Design review of a nanobody against a dinitrogenase iron-molybdenum cofactor biosynthesis domain-containing protein

The target is a dinitrogenase iron-molybdenum cofactor biosynthesis domain-containing protein from Actinomycetota.

Target sequence: MIVCVPVLPDGTVDPRWGRADRLAVADVEDGRVRSWEEHQVDWSVRHDEGSAARHHARVARFLLDHHVHDVVAHHVGEGMVRQLGIMKVVLHLGAEGDARAAVVRALASDTAPPGRPALLEGPADSDSTGVGPATPPTA

Starting nanobody, numbered sequentially along the chain: QVQLVESGGGLVQAGGSLRLSCAASGFPELWGIMAWYRQAPGKEREWVAAIYLQLGITKYADSVKGRFTISRDNAKNTVYLQMNSLKPEDTAVYYCYVKQVLQYWGQGTQVTVSA

In silico complex, binder last:
Amino acid sequence: MIVCVPVLPDGTVDPRWGRADRLAVADVEDGRVRSWEEHQVDWSVRHDEGSAARHHARVARFLLDHHVHDVVAHHVGEGMVRQLGIMKVVLHLGAEGDARAAVVRALASDTAPPGRPALLEGPADSDSTGVGPATPPTA
Amino acid sequence: QVQLVESGGGLVQAGGSLRLSCAASGFPELWGIMAWYRQAPGKEREWVAAIYLQLGITKYADSVKGRFTISRDNAKNTVYLQMNSLKPEDTAVYYCYVKQVLQYWGQGTQVTVSA
């Protein structure tokens, strides 16, 4: 499974996705990181060099070129949620701390109940873009 | 709009079999991760099985390996859980779960395995 996570120079999860400068692309299988490659993308600068659509295309090209199946991030903006959905990239939110550990934890959620429902943070006026319960059904 | 509906639950004797279905409606295309979770009375919800639809990869909890099989119908937005060699310990409400960019839960179906 090819996973992408934004990273800071100290190896922790970058809390931002669309403005990340460095991305790790990892092959993860059975809870183990089989490969870990980091790419300098400088999105903090390039994000502002054109339209939002141009930046979304830049992000999409990166994910396609690296065959990314899953994104692990702390949060993503509304436009990127839509873009990832078009690309059929699975999104794992709430990632923080050591990036390798965060990727393993995010994928291991297939073996434990999910945390809080995936929600957009920031100025999303778009609760209408997602459908589903805010919390898991009680049993 | 988007809805997951489980079916196929019921009462069965130990050693018997059941097939659960999860029908997904309101999805233009079913993609991402589909999973089954279960919750027994007084216990926390636990993961049972998952299928990574784009990759075709299946995974199982140790407690169900070799007894349960998760599958999909390519022509339908439906995922199945074939449960064989059922034990009383498998008694629970079974929930369908889909993770795409957002995550979705079904309402659950009761499975009861009598000794």

All structures and binding outcomes here are computed predictions, and none has been measured.

The first variant makes L102R in the nanobody's CDR3, and predicted affinity rises. Leu102 rests against the target's Gly130, whereas Arg102 forms a salt bridge with Glu78 on a target helix. A long, positive side chain probably gets more from this acidic neighbor than a hydrocarbon can. The variant becomes the running best.

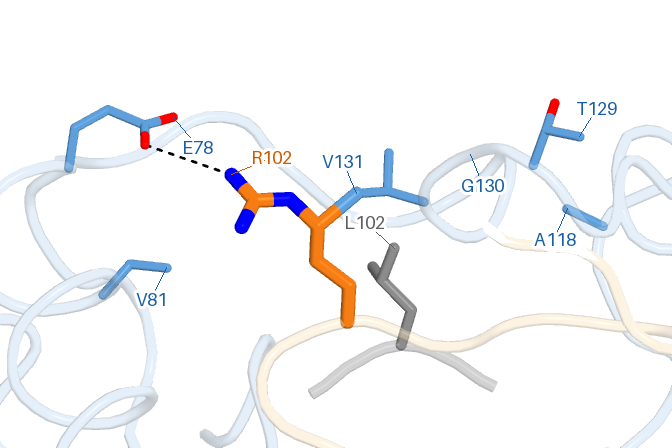
L102R near Glu78, Val81 and Gly130, with the old side chain in gray, the new one in orange and target residues in blue. These views use one predicted model apiece and draw its polar contacts as dashes; a bond that most other predictions lack is treated as absent in the text.

Y52S, in CDR2, is predicted to destabilize the complex. The Tyr52 ring lies against the target's Met1, while serine makes no lasting contact and the nanobody settles differently. Serine is probably too short to cover the methionine, so Tyr52 stays.

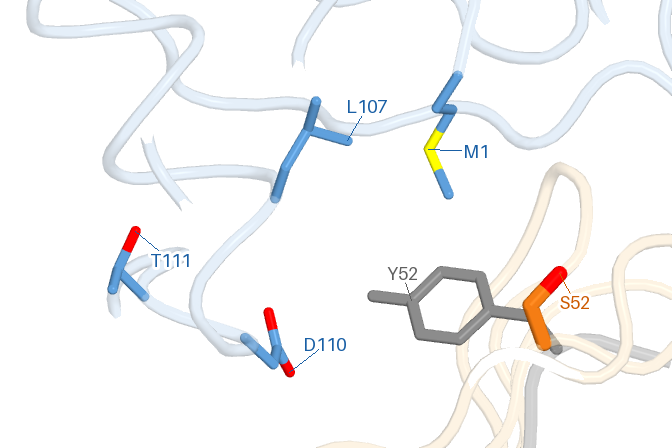
Y52S with the target's Met1, Asp110 and Thr111.

With Y104R in CDR3, the variant ranks about the same as the running best. Neither tyrosine nor arginine holds a contact with the target here. The framework's Trp105 picks up the target's Pro117 without evident benefit, and the mutation is not kept.

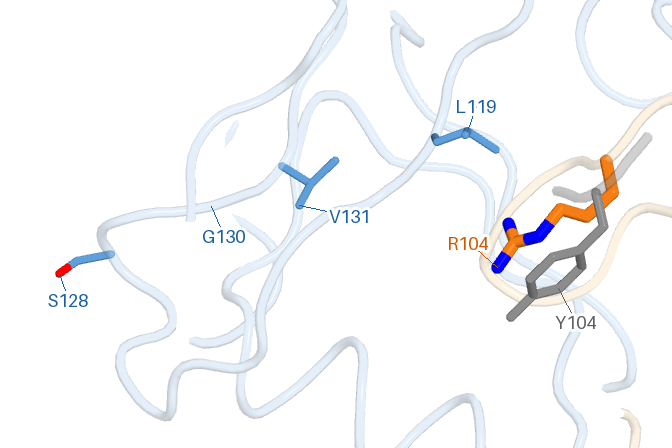
Y104R with the target's Leu119, Ser128 and Val131.

The CDR3 mutation V101T ranks better and joins the running best. Val101 sits against the target's helical Val81, Leu84 and Gly85 and against Leu91 on a strand. Threonine keeps the same branched shape, with a hydroxyl in place of a methyl, and touches only Leu84 and Leu91. No new hydrogen bond to the target appears, so the contacts do not explain the gain.

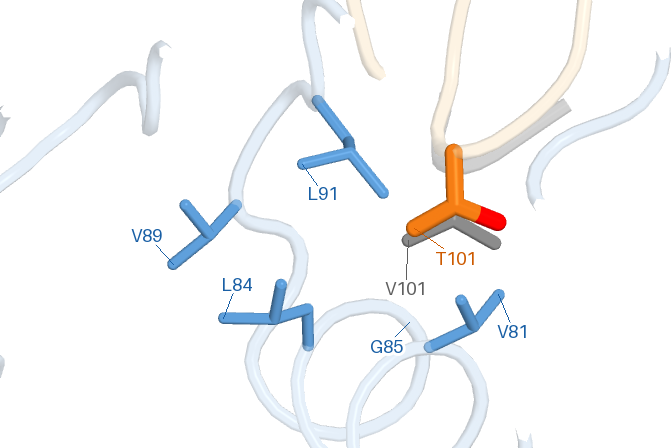
V101T among the target's Val81, Leu84, Gly85 and Leu91.

Predicted affinity falls when T101V and R102G are made together. Valine regains the target's Val81, but glycine has no side chain to maintain the salt bridge with Glu78. Valine has already ranked below threonine, so the lost charge pair cannot be assigned the whole cost. Both mutations are dropped.

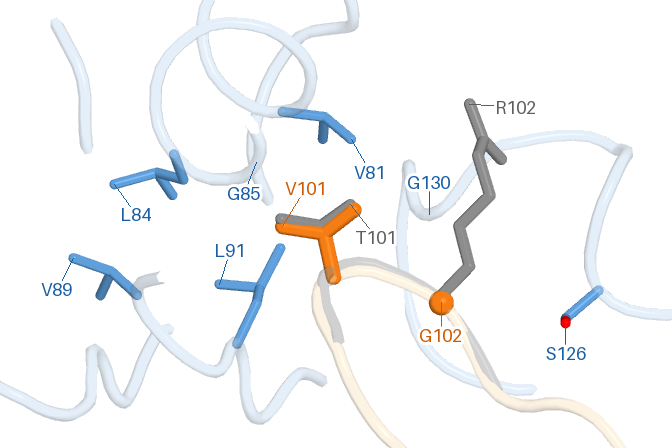
T101V and R102G with the target's Val81, Leu84, Leu91 and Gly130.

R102Y on its own also ranks worse. Tyrosine gives up the salt bridge to the target's Glu78 and leans on Val81, and the binding orientation changes. A neutral ring appears to be a poor trade for the charge, and Arg102 remains.

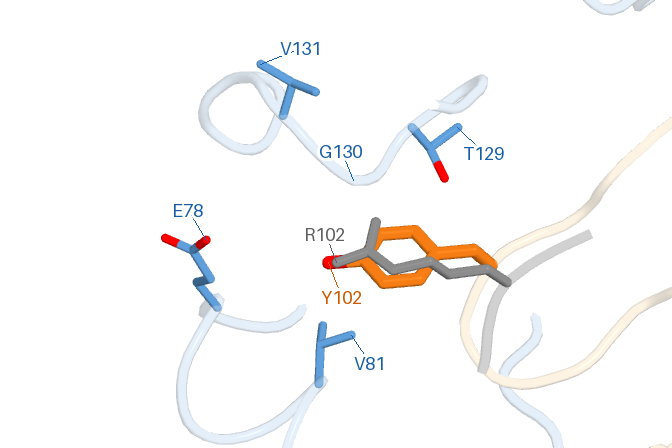
R102Y beside the target's Glu78 and Val81.

In CDR1, I33K is predicted to stabilize the complex. Ile33 touches the target's Val90 and Asp110 but has nothing to offer a carboxylate. As the nanobody adjusts its position, lysine preserves those contacts and adds salt bridges to Asp70 on a strand and Asp110 on a helix. Its hydrocarbon stem and charged tip plausibly suit this mixed nonpolar and acidic site. Lys33 is carried forward.

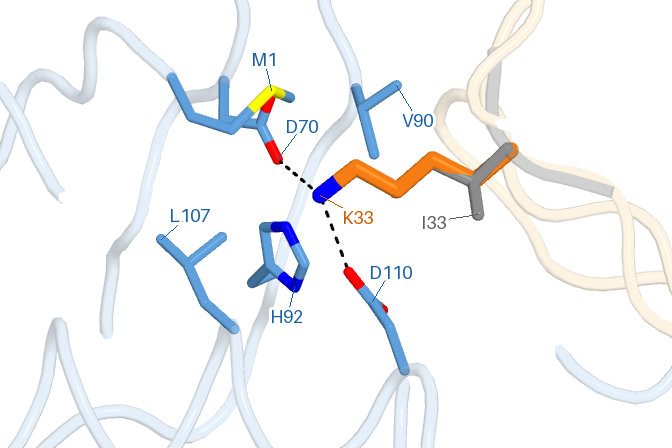
I33K with the target's Asp70, Val90 and Asp110.

Y52R leaves predicted affinity essentially unchanged. Arginine retains tyrosine's contact with the target's Met1, reaches Val90 and forms a salt bridge with Asp70. In the altered arrangement, however, the nanobody's Lys33 loses both Asp70 and Val90, and its Lys99 loses a hydrogen bond to the target's His92. The arginine seems to take over existing interactions with no net gain, so the running best keeps Tyr52.

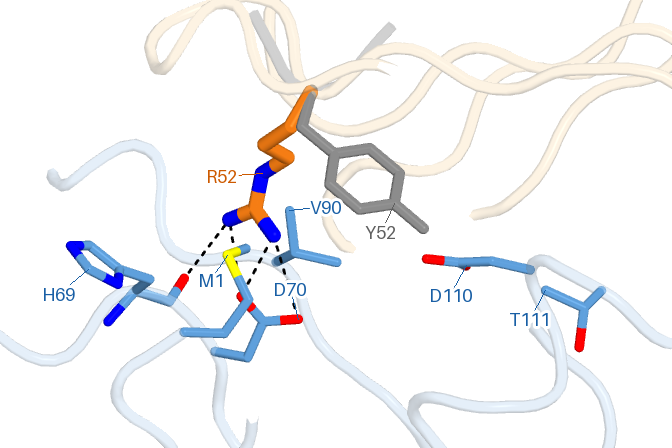
Y52R with the target's Met1, Asp70 and Val90.

The K33Q variant ranks worse and is set aside. Glutamine still touches the target's Asp110, but the salt bridges and the Val90 contact disappear and the nanobody moves. Since glutamine is polar and fairly long, the result suggests that lysine's positive charge is what matters most here.

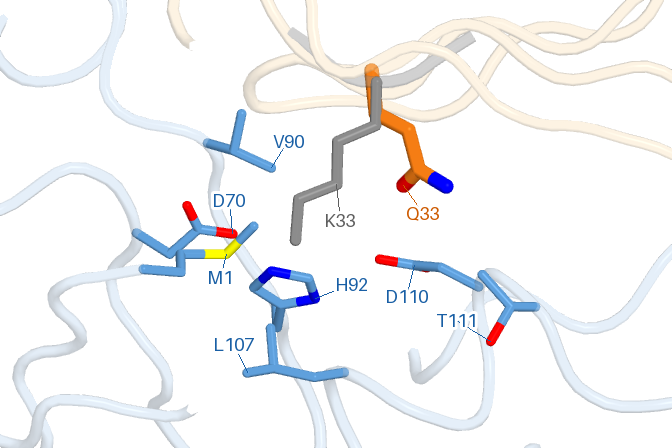
K33Q with the target's Asp70, Val90 and Asp110.

Pairing K33Y with Y52L makes predicted affinity fall sharply. Tyr33 spreads across the target's Met1, Asp70, Val90, Asp110 and Thr111 and hydrogen bonds to Asp70, while Leu52 keeps Met1 and adds Thr111. Yet the lysine's salt bridges are gone, and the repositioned nanobody loses both its Leu55 contact with His69 and its Lys99 hydrogen bond to His92. Broader contact evidently fails to compensate, although the cost cannot be divided between the mutations. Neither is retained.

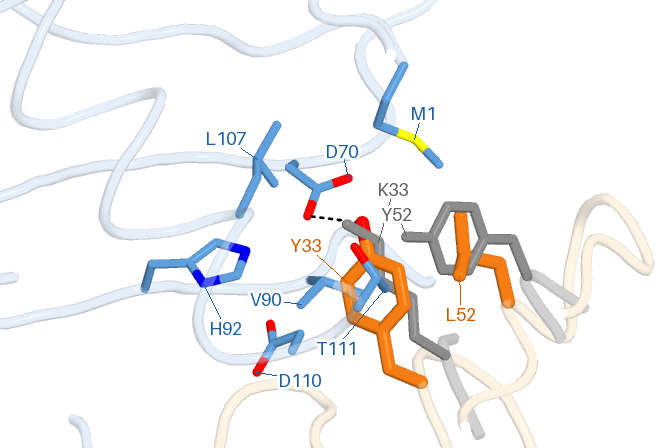
K33Y and Y52L with the target's Met1, Asp70, Val90, Asp110 and Thr111.

T101Y is predicted to destabilize the complex substantially. The ring touches the target's Val81 and Leu91 but loses threonine's contact with Leu84. The nanobody is displaced, bringing its Gln54 against the target's Lys88 and breaking the Lys99 hydrogen bond to His92. Tyrosine is probably too bulky for this space between helix and strand, and Thr101 stays.

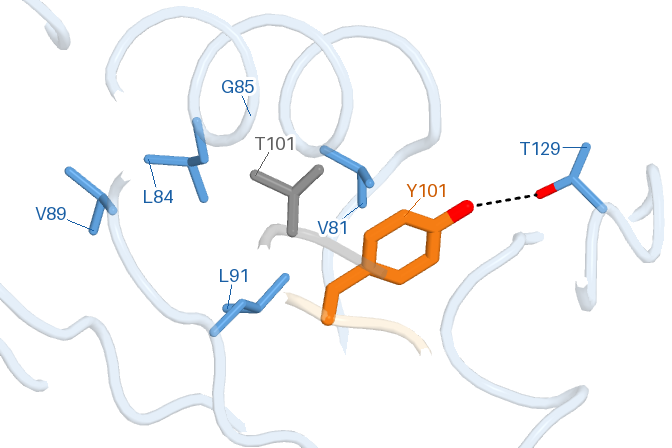
T101Y among the target's Val81, Leu84 and Leu91.

The variant combining T101L and R102N ranks far worse. Leucine adds the target's Val81 and Gly85 to threonine's contacts, while asparagine replaces the Glu78 salt bridge with a hydrogen bond to the Gly130 backbone. The nanobody shifts, and its Lys99 leaves His92 for the backbone of Leu91. New contacts from the nanobody's Glu29 to Lys88 and from its Arg45 to Pro117 do not make up the difference. Extra bulk, lost charge or both could be responsible, and the pair is discarded.

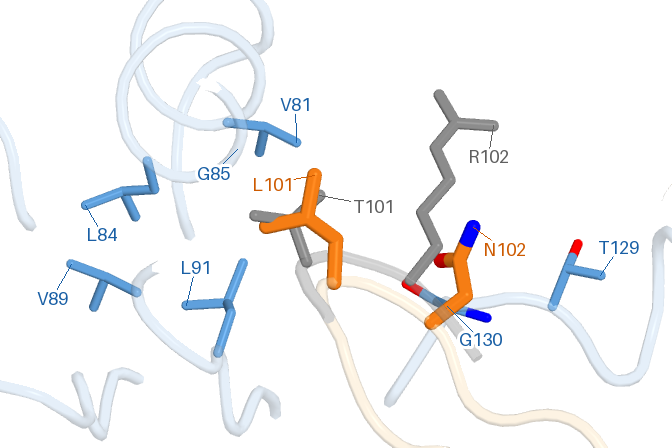
T101L and R102N with the target's Val81, Leu84, Gly85, Leu91 and Gly130.

Predicted affinity rises with T58I in CDR2 and Y104R in CDR3 together. Position 58 has no consistent target contact as either threonine or isoleucine, and Arg104 only grazes the target's Asp125, in a loop, as the complex rearranges. These contacts explain little. Y104R alone was neutral on an earlier design and T58I is untested alone, so the credit belongs to the pair, and both enter the running best.

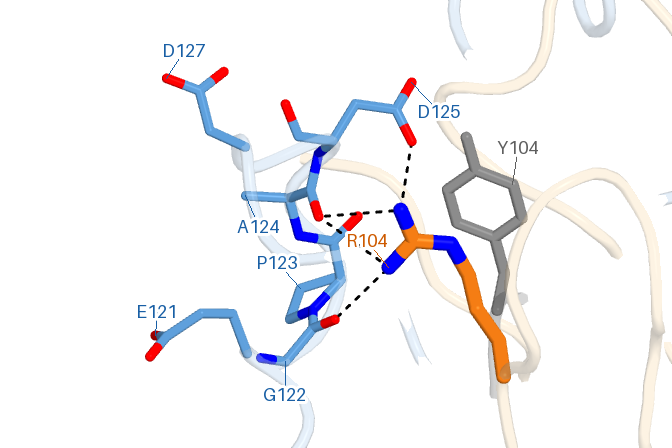
Y104R near the target's Pro123, Asp125 and Asp127.

R102M lowers predicted affinity. In the running best, Arg102 now lies against the target's Asp125 and no longer bridges to Glu78, and methionine holds on to neither. The nanobody's Lys59 and Lys99 gain salt bridges to the target's Asp30 and Asp110, without offsetting the loss. Methionine offers length without charge, which again suggests that a positive residue suits these acidic surroundings. Arg102 is kept.

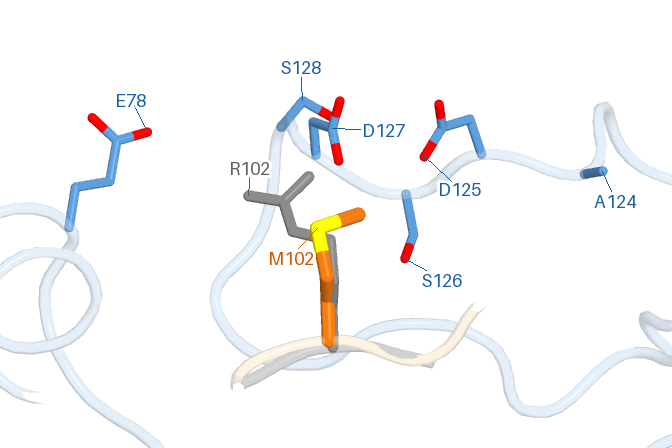
R102M with the target's Glu78, Asp125 and Asp127.

G32R, in CDR1, ranks far worse and is not adopted. Gly32 makes only slight contact with the target's Val90, and with arginine there the prediction finds no reliable binding arrangement, so its contacts cannot be read. There may be no room for a large side chain, or the loop may depend on glycine's backbone flexibility.

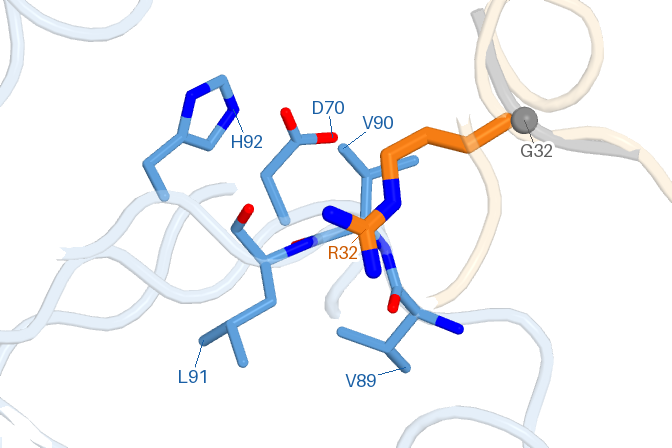
G32R laid onto the earlier design's pose, near the target's Asp70, Val90 and His92.

With T101S, predicted affinity falls steeply. Thr101 by now rests against the target's Val81, Leu84 and Leu91, whereas serine loses Leu84 and just brushes the others. The framework's Tyr37 gains contact with the target's Pro113, to little avail. Serine keeps the hydroxyl but lacks the methyl, which suggests that the branched shape is needed to fill this site. Threonine remains.

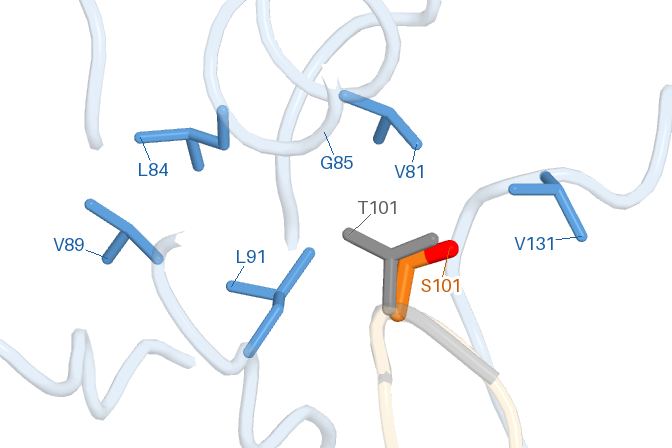
T101S among the target's Val81, Leu84 and Leu91.

The CDR1 mutation W31Y is predicted to destabilize the complex. Trp31 covers the target's Gly85, Lys88, Val89 and Val90. Tyrosine keeps Lys88 and Val89 and hydrogen bonds to the Val89 backbone, but it loses Gly85 and Val90 as the nanobody reorients. The broader indole surface appears to be worth more than that hydrogen bond, and Trp31 stays.

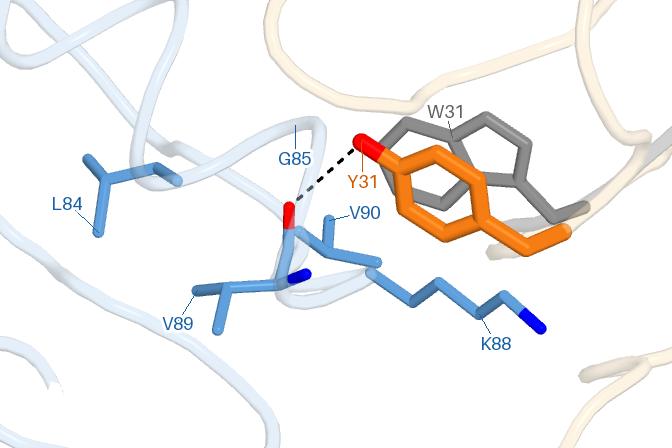
W31Y with the target's Gly85, Lys88, Val89 and Val90.

The best design overall carries I33K, T58I, V101T, L102R and Y104R. It ranks far better than the starting nanobody, and its interface is predicted with confidence.

Final sequence: QVQLVESGGGLVQAGGSLRLSCAASGFPELWGKMAWYRQAPGKEREWVAAIYLQLGIIKYADSVKGRFTISRDNAKNTVYLQMNSLKPEDTAVYYCYVKQTRQRWGQGTQVTVSA

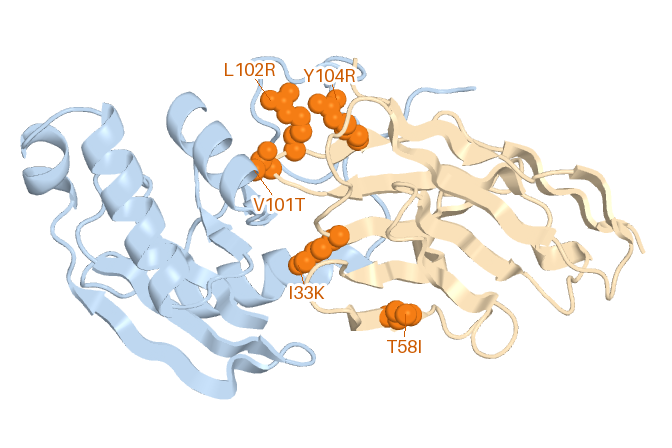
The final complex, with the target in pale blue, the nanobody in pale orange and side chains that differ from the start as orange spheres.

Against this target, the predictions favor positive charge at particular acidic sites and closely fitted side chains between them. Nanobody position 33 does best with lysine, which pairs with the target's Asp70 and Asp110 while touching Val90. Position 102 favors arginine, whether it is modelled against Glu78 or Asp125. Position 101 prefers a small branched residue, threonine ahead of valine, against Val81, Leu84 and Leu91. Position 31 favors tryptophan's broad ring, and position 52 a side chain large enough to cover Met1. Ile58 and Arg104 are supported only as a pair.

The modelled interface also rests on nanobody residues that were never varied. Glu29 pairs with the target's Lys88, Leu55 touches Met1 and His69, Lys99 hydrogen bonds to His92, and Gln100 bonds backbone to backbone with Leu91. Tyr37, Arg45, Gln103 and Trp105 hold the target's proline-rich tail, and Trp47 meets Thr111.

The predictions argue against neutral replacements at nanobody positions 33 and 102, serine at 52 or 101, an aromatic ring at 101, and arginine in place of Gly32. An added contact is a poor guide by itself, especially when it displaces a charge pair or pulls Lys99 away from the target's His92.